Side-chain substitutions in an antibody against a HicB family protein

An aspartate on a helix of the target, a HicB family protein from Desulfovibrionaceae, lay ringed by an arginine, an isoleucine and tyrosines from the starting antibody Fv. The site extended along that acidic helix and across a neighbouring strand and loops. All structures and binding effects described here were computed, not measured in experiments.

Target sequence: MDNATCYAVYKGYCLVCSAEEDGTLHGRIDGIRDIVTFHAATPEALQIAFEEAVEDYLAVCQESCLPPDVPA

Starting design: VH: QVQLVQSGAEVKKPGASVKVSCKASGYTFTDYTMHWVRQAPGQGLEWIGYIRTKKGIIYYNQKFKNRVTMTRDTSTSTAYMELSRLRSEDTAVYYCARGPRPDDYVPDPMDIWGQGTTLTVSS VL: DIQMTQSPSSLSASVGDRVTITCKASQSLLNNGKNRLNWYQQKPGKAPKLLIYAASSLQSGVPSRFSGSGSGTDFTLTISPVQAEDFATYYCQQSLTPRLTFGAGTKLELK

This is the structural model for those sequences.
Amino acid sequence: MDNATCYAVYKGYCLVCSAEEDGTLHGRIDGIRDIVTFHAATPEALQIAFEEAVEDYLAVCQESCLPPDVPA
Amino acid sequence: QVQLVQSGAEVKKPGASVKVSCKASGYTFTDYTMHWVRQAPGQGLEWIGYIRTKKGIIYYNQKFKNRVTMTRDTSTSTAYMELSRLRSEDTAVYYCARGPRPDDYVPDPMDIWGQGTTLTVSS
Amino acid sequence: DIQMTQSPSSLSASVGDRVTITCKASQSLLNNGKNRLNWYQQKPGKAPKLLIYAASSLQSGVPSRFSGSGSGTDFTLTISPVQAEDFATYYCQQSLTPRLTFGAGTKLELK
Repeated sequence: MDNATCYAVYKGYCLVCSAEEDGTLHGRIDGIRDIVTFHAATPEALQIAFEEAVEDYLAVCQESCLPPDVPA
Repeated sequence: QVQLVQSGAEVKKPGASVKVSCKASGYTFTDYTMHWVRQAPGQGLEWIGYIRTKKGIIYYNQKFKNRVTMTRDTSTSTAYMELSRLRSEDTAVYYCARGPRPDDYVPDPMDIWGQGTTLTVSS
Repeated sequence: DIQMTQSPSSLSASVGDRVTITCKASQSLLNNGKNRLNWYQQKPGKAPKLLIYAASSLQSGVPSRFSGSGSGTDFTLTISPVQAEDFATYYCQQSLTPRLTFGAGTKLELK
């Protein structure tokens, strides 16, 4: 179920997600060169994890003085 | 005493999966990142990825996309790395290594390393 | 990604020698006055050990005969004088970006 469908948007970034057989939700930030992932037990927790991951990615880019990738 | 203790050696066939554990002690596990690095026989060091142990945000080397899963259990201060669809070229020693605190967004040196876990992938 | 080129790939030395190992990055590692370059020592069968961080800062417990220098793209690890326990492989590693990369290593052998 890991596809290009955008399940949520935060600060211009798309959440792409899939479910494991045990119901665990896995997400990634779509459209960036880095592979940034996270997991959660519920869709609500996945949304929080997604926003935290985007904030982390932006902070990493700022501290490194590297421009973040901009999704299309 | 700060230390990282890894699970024991593994022998696997191509196509299988392996999960390596790394138990931390002597420091607050969630205050630092955890890296995974591997070294094939006679070769150099190759970074696999890191996990922010508190929030579970994971950064992977693109080379391992779709084959590596990093997790942790904060209640046991243990990090895990699982590598799937194993090939003979995955034969290597796999290390966990402590990285910078969660508040440090720029990666800094890996100051404490586990003893390594030898993985052999052969038919 | 940032390529790290180490030279030489190996060298031979005697106890008491001064040796230098170089590391070149494909782009500048200087960020906010800090060079994001680390050096590690690895002996056969052992995990790597951090020697130098931020290009020139000596890790606690590492002998002062190890020193790091350089800035931007060009870095040097110096061992002077070489001791018997220093025969090992040395790696540089950039930490400017989250996608960390290591040099290929330099093996220091007893002549």

Numbering is sequential along each chain and follows no antibody scheme. Each round altered the working design, meaning the best variant so far, and substitutions were carried forward only where stated.

Round 1 combined heavy-chain V to D at position 106 with light-chain N to R at position 32, and predicted binding was essentially unchanged. The arginine formed a salt bridge with target E63, but the valine's contact there disappeared, as did a hydrogen bond from light-chain N31 to target S64. Gains and losses may have cancelled.

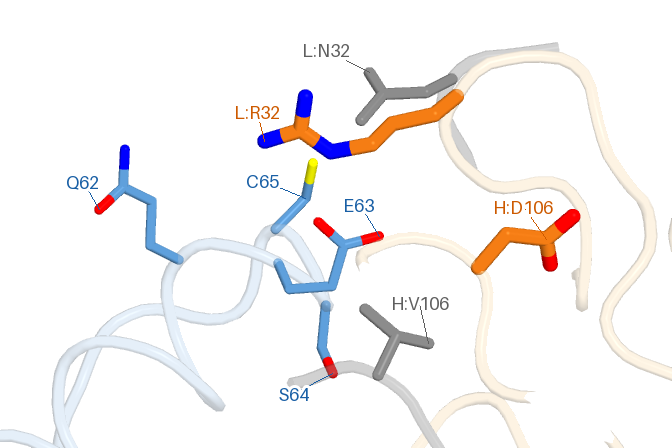
Light-chain N to R at position 32 and heavy-chain V to D at position 106, with old side chains gray, new ones orange and target Q62 to C65 blue. Throughout, dashed lines are the polar contacts of just the one model drawn; the text goes by what most predictions agree on, which may be fewer bonds.

In round 2, heavy-chain R to L at position 52 and Y to Q at position 59 were predicted to weaken binding greatly. Both original residues had engaged target D56, the arginine through a salt bridge and the tyrosine through a hydrogen bond. The variant could not be placed reliably, leaving its contacts unknown.

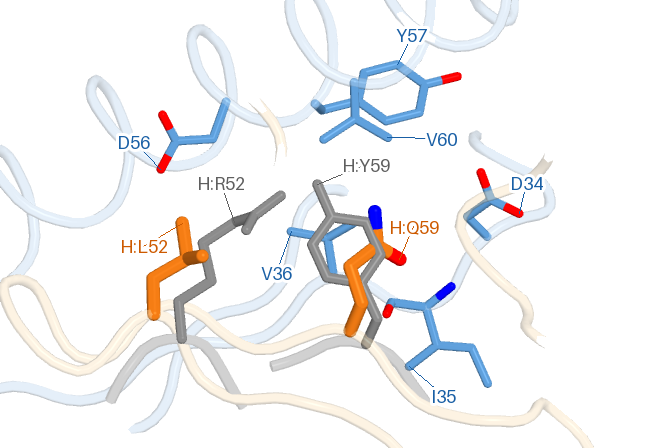
Heavy-chain R to L at position 52 and Y to Q at position 59, near target V36, D56 and Y57.

Round 3 brought heavy-chain P to E at position 102 and V to S at position 106, and predicted binding was improved. Serine lay against target E63 as valine had, and position 102 made no lasting contact either way, so the contacts did not explain the gain. Both substitutions entered the working design.

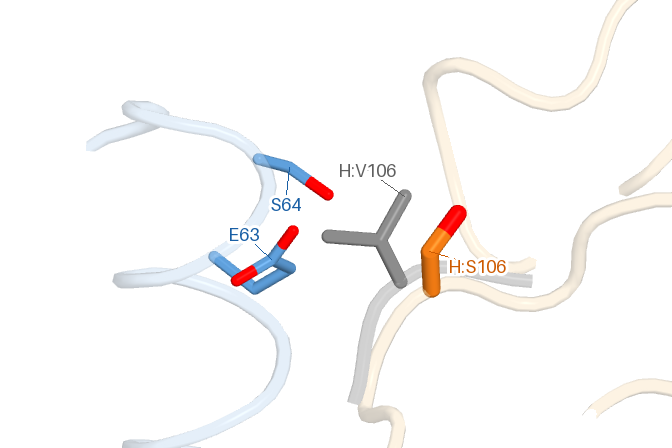
Heavy-chain V to S at position 106, with target E63 and S64.

With heavy-chain R to G at position 52 and light-chain N to K at position 31, round 4 had much lower predicted affinity. Glycine gave up the salt bridge to target D56. Lysine still touched target S64 and C65 but lacked the asparagine's hydrogen bonds to the target backbone.

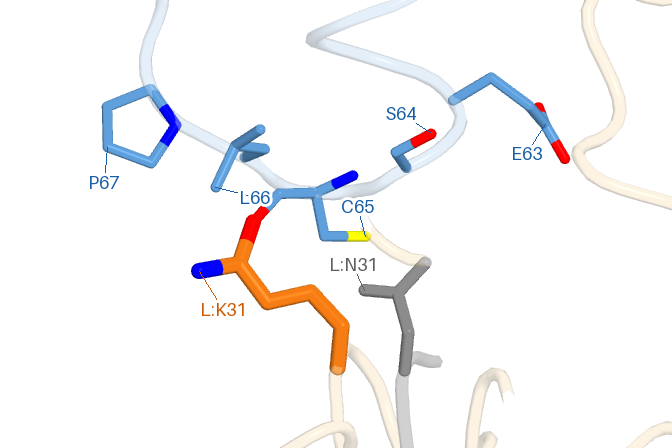
Light-chain N to K at position 31, with target E63 to P67.

Round 5 paired heavy-chain K to R at position 55 with light-chain R to Y at position 99 and was predicted to be deleterious. The new arginine formed a salt bridge with target D56, while tyrosine replaced the bridge to target D34 with a hydrogen bond, perhaps a poor exchange for charge pairing.

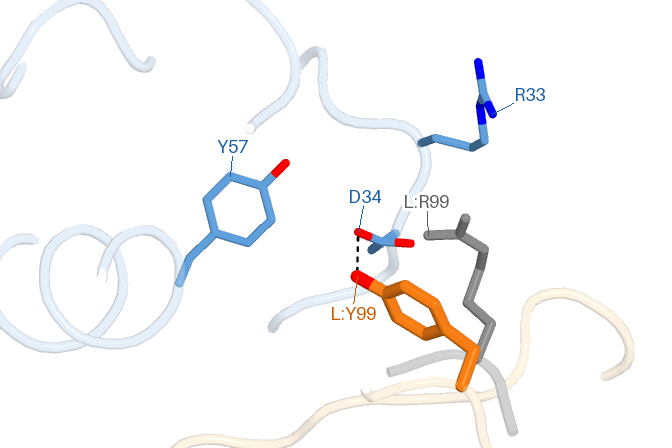
Light-chain R to Y at position 99, with target R33 and D34.

In round 6, heavy-chain Y to K at position 105 and light-chain R to L at position 99 reduced predicted binding. The tyrosine had covered target D56, A59, V60 and E63, whereas the narrower lysine reached only E63. Leucine lost hold of target D34. Either loss could have mattered.

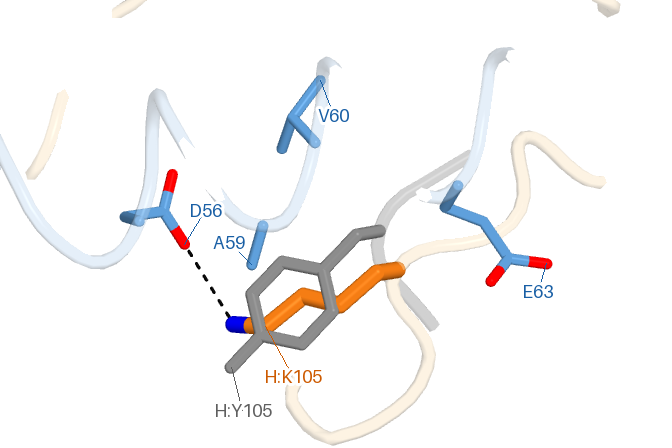
Heavy-chain Y to K at position 105, with target D56, A59, V60 and E63.

Round 7, heavy-chain K to N at position 55 alone, was predicted to weaken binding. Both side chains merely grazed target E52, so direct contacts explained little. Lysine's positive charge may have attracted the acidic helix from a distance.

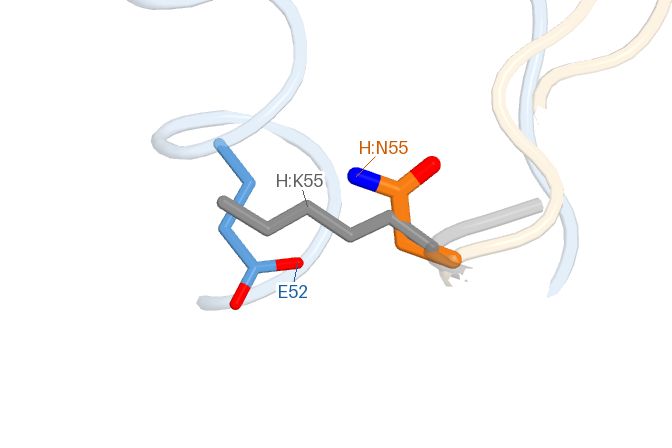
Heavy-chain K to N at position 55, with target E52.

Light-chain L to N at position 96 and R to N at position 99, in round 8, were predicted to destabilize the complex severely. Position 96 lost its backbone hydrogen bond to target S64, and position 99 its salt bridge to target D34. Asparagine probably lacked the reach and charge to stand in for arginine.

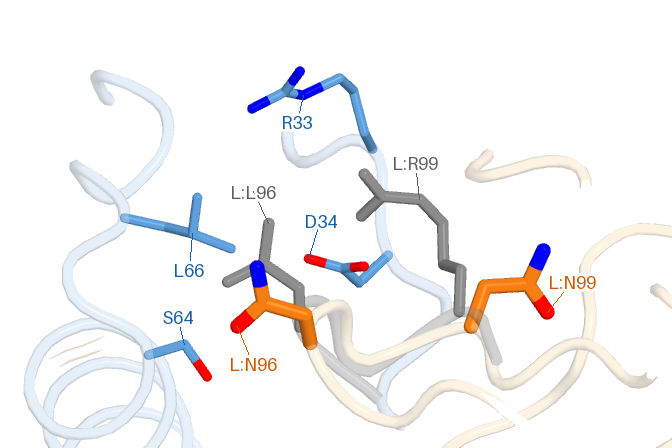
Light-chain L to N at position 96 and R to N at position 99, with target D34, S64 and L66.

Round 9 introduced heavy-chain Y to P at position 59 and light-chain T to L at position 97, and predicted affinity was far lower. The tyrosine had contacted target V36, D56 and Y57, and the threonine target L66. No dependable model of the complex emerged, but proline may have distorted the backbone that paired with the target strand.

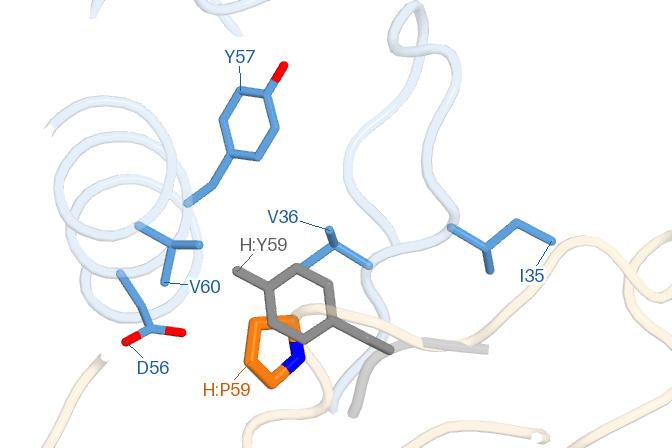
Heavy-chain Y to P at position 59, with target V36, D56 and Y57.

In round 10, heavy-chain Y to F at position 59 and light-chain N to A at position 31 were predicted to strengthen binding. Both shed apparently dispensable hydrogen bonds but kept their packing, phenylalanine against target V36 and alanine against target S64 and C65. Light-chain L96 also settled onto target S64 and L66, and light-chain N32 bonded to the backbone of target E63. Both substitutions were kept.

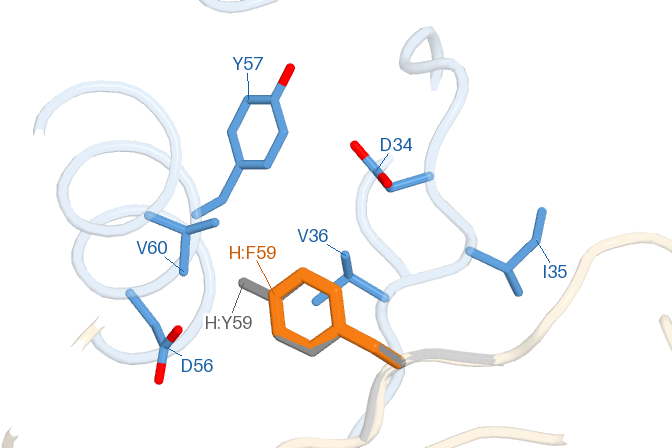
Heavy-chain Y to F at position 59, with target V36, D56 and Y57.

Round 11 made heavy-chain I to V at position 57 and light-chain L to D at position 96, and predicted binding was sharply reduced. The shorter valine kept target A53 but lost E52 and D56. Aspartate only brushed target L66, and its charge probably suited neither that nonpolar residue nor the acidic site.

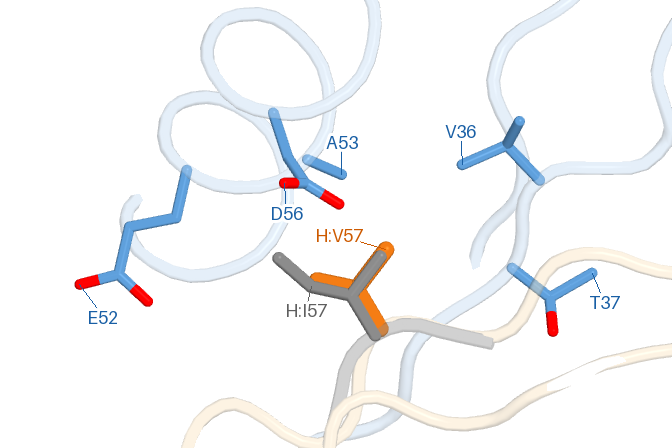
Heavy-chain I to V at position 57, with target E52, A53 and D56.

Heavy-chain Y to I at position 105 and light-chain P to Y at position 98, in round 12, were predicted to be strongly deleterious. Isoleucine kept target A59 and V60 and traded D56 for E63, while the new tyrosine hydrogen-bonded to target D34. These contacts hardly explained the drop, though losing proline may have loosened its loop.

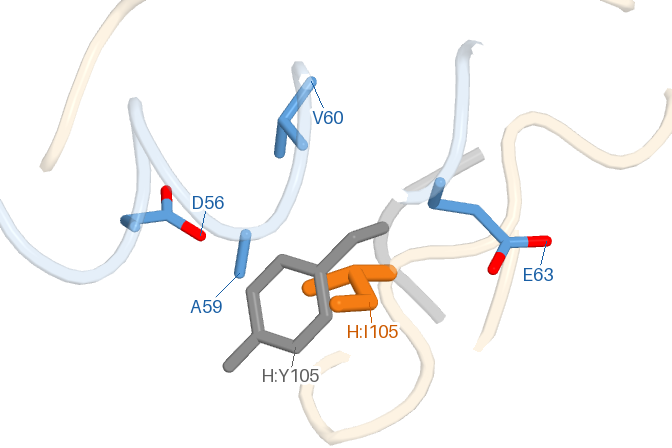
Heavy-chain Y to I at position 105, with target D56, A59, V60 and E63.

Round 13 joined heavy-chain I to Y at position 57 with light-chain L to S at position 96, giving much lower predicted affinity. Tyrosine reached target F38 and hydrogen-bonded to target E52. Serine gained a backbone bond with target C65 but lost leucine's packing. The added bonds seemingly could not offset that loss, or the ring fitted poorly.

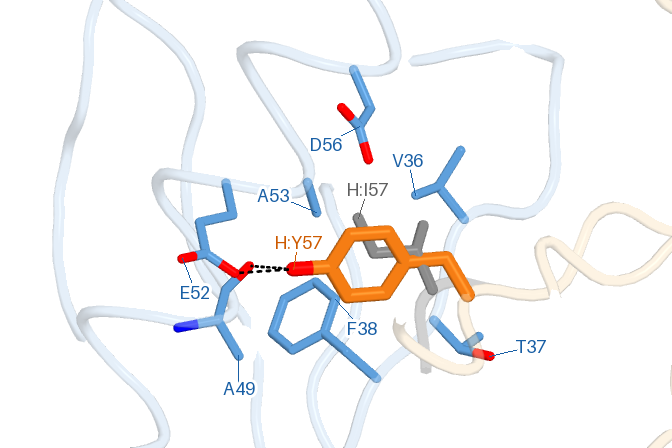
Heavy-chain I to Y at position 57, with target F38, E52, A53 and D56.

In round 14, heavy-chain K to R at position 55 and P to S at position 107 were predicted to be roughly neutral. Arginine skimmed target E52 and D56, and position 107 stayed without a lasting contact. Together with round 7, this suggested that either positive side chain could serve at position 55.

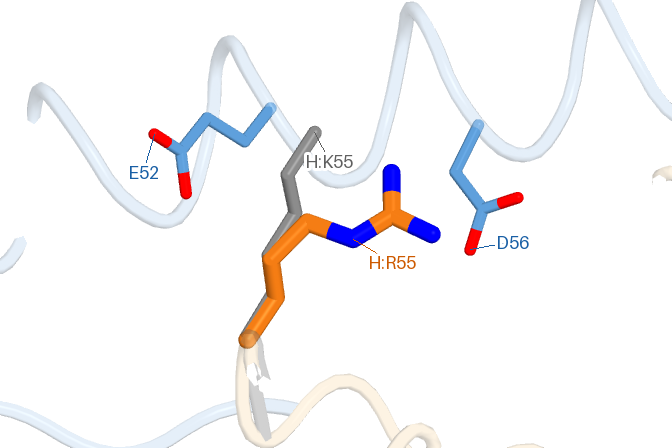
Heavy-chain K to R at position 55, with target E52 and D56.

Round 15, heavy-chain I to M at position 58 with light-chain R to T at position 36, was predicted to destabilize the complex. Methionine preserved the backbone bond to target T37 and added packing there and on target F38. Threonine forfeited the salt bridge to target E63, plausibly the larger effect, although the two were never separated.

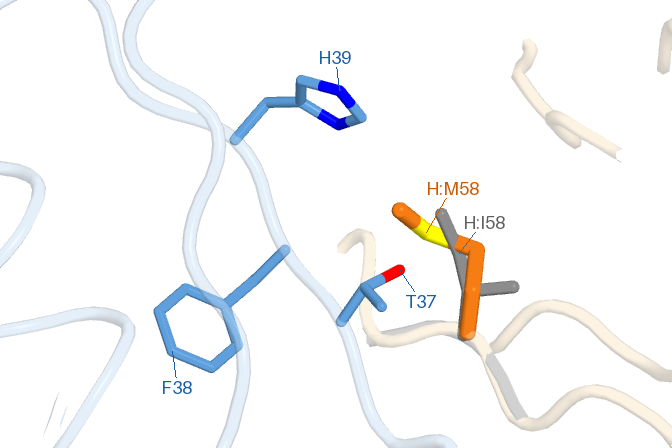
Heavy-chain I to M at position 58, with target T37, F38 and H39.

With heavy-chain D to G at position 108 in round 16, predicted affinity was higher. Neither residue held a contact with the target, but heavy-chain S106 now hydrogen-bonded to target E63 and heavy-chain K55 met target E52, while light-chain N32 and L96 lost hydrogen bonds. Glycine may have eased charge repulsion or let the loop adjust. It joined the working design.

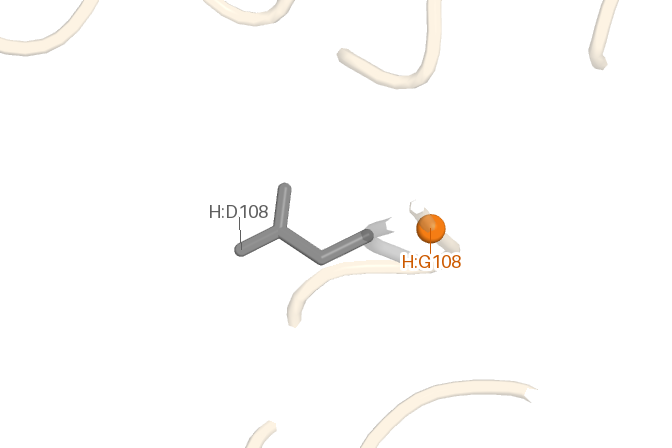
Heavy-chain D to G at position 108, with no target residue near enough to draw.

Round 17 combined light-chain L to T at position 96 and R to Y at position 99, and predicted binding was greatly reduced. Threonine exchanged packing against target S64 and L66 for a backbone hydrogen bond, and tyrosine again replaced the salt bridge to target D34 with a hydrogen bond. Heavy-chain I58 and Y60 also lost their backbone pairing, suggesting a wider shift.

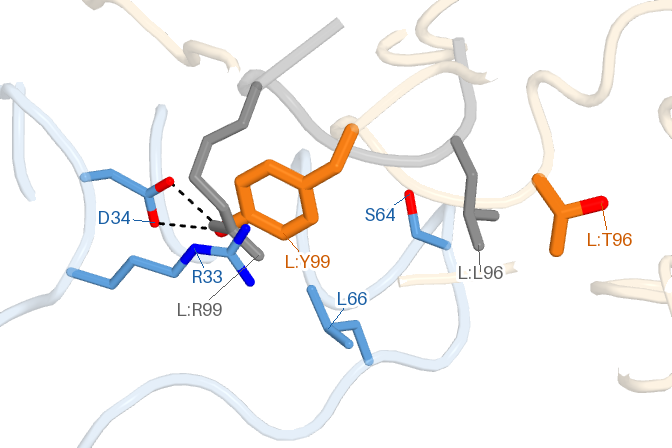
Light-chain L to T at position 96 and R to Y at position 99, with target R33, D34, S64 and L66.

The best design overall came from round 16, with predicted binding much improved over the start. It carried heavy-chain F59, E102, S106 and G108 and light-chain A31, of which only G108 was tested alone.

Final design: VH: QVQLVQSGAEVKKPGASVKVSCKASGYTFTDYTMHWVRQAPGQGLEWIGYIRTKKGIIFYNQKFKNRVTMTRDTSTSTAYMELSRLRSEDTAVYYCARGPREDDYSPGPMDIWGQGTTLTVSS VL: DIQMTQSPSSLSASVGDRVTITCKASQSLLANGKNRLNWYQQKPGKAPKLLIYAASSLQSGVPSRFSGSGSGTDFTLTISPVQAEDFATYYCQQSLTPRLTFGAGTKLELK

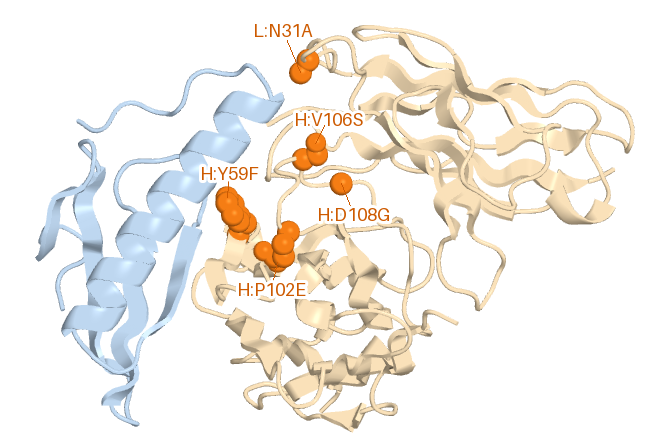
The final complex, with the target pale blue, the binder pale orange and side chains that differ from the start as orange spheres.

The predictions favored positive charge facing this acidic site: heavy-chain R52 at target D56, light-chain R99 at target D34, light-chain R36 at target E63, and lysine or arginine at heavy-chain position 55. They also favored well-fitted nonpolar surfaces, with heavy-chain I57 and Y105 along the helix, an aromatic ring at heavy-chain position 59 against target V36, light-chain L96 against target L66 and light-chain P98 against target V60. Heavy-chain I58 and Y60 held target T37 and I35 through backbone hydrogen bonds, and small residues suited heavy-chain positions 106 and 108 and light-chain position 31.

Because most substitutions came in pairs, these preferences remain inferences. On that footing, the predictions argued against removing the salt bridges, making light-chain position 96 polar, resizing heavy-chain I57 or placing proline beside the paired backbone, even where the altered design gained hydrogen bonds.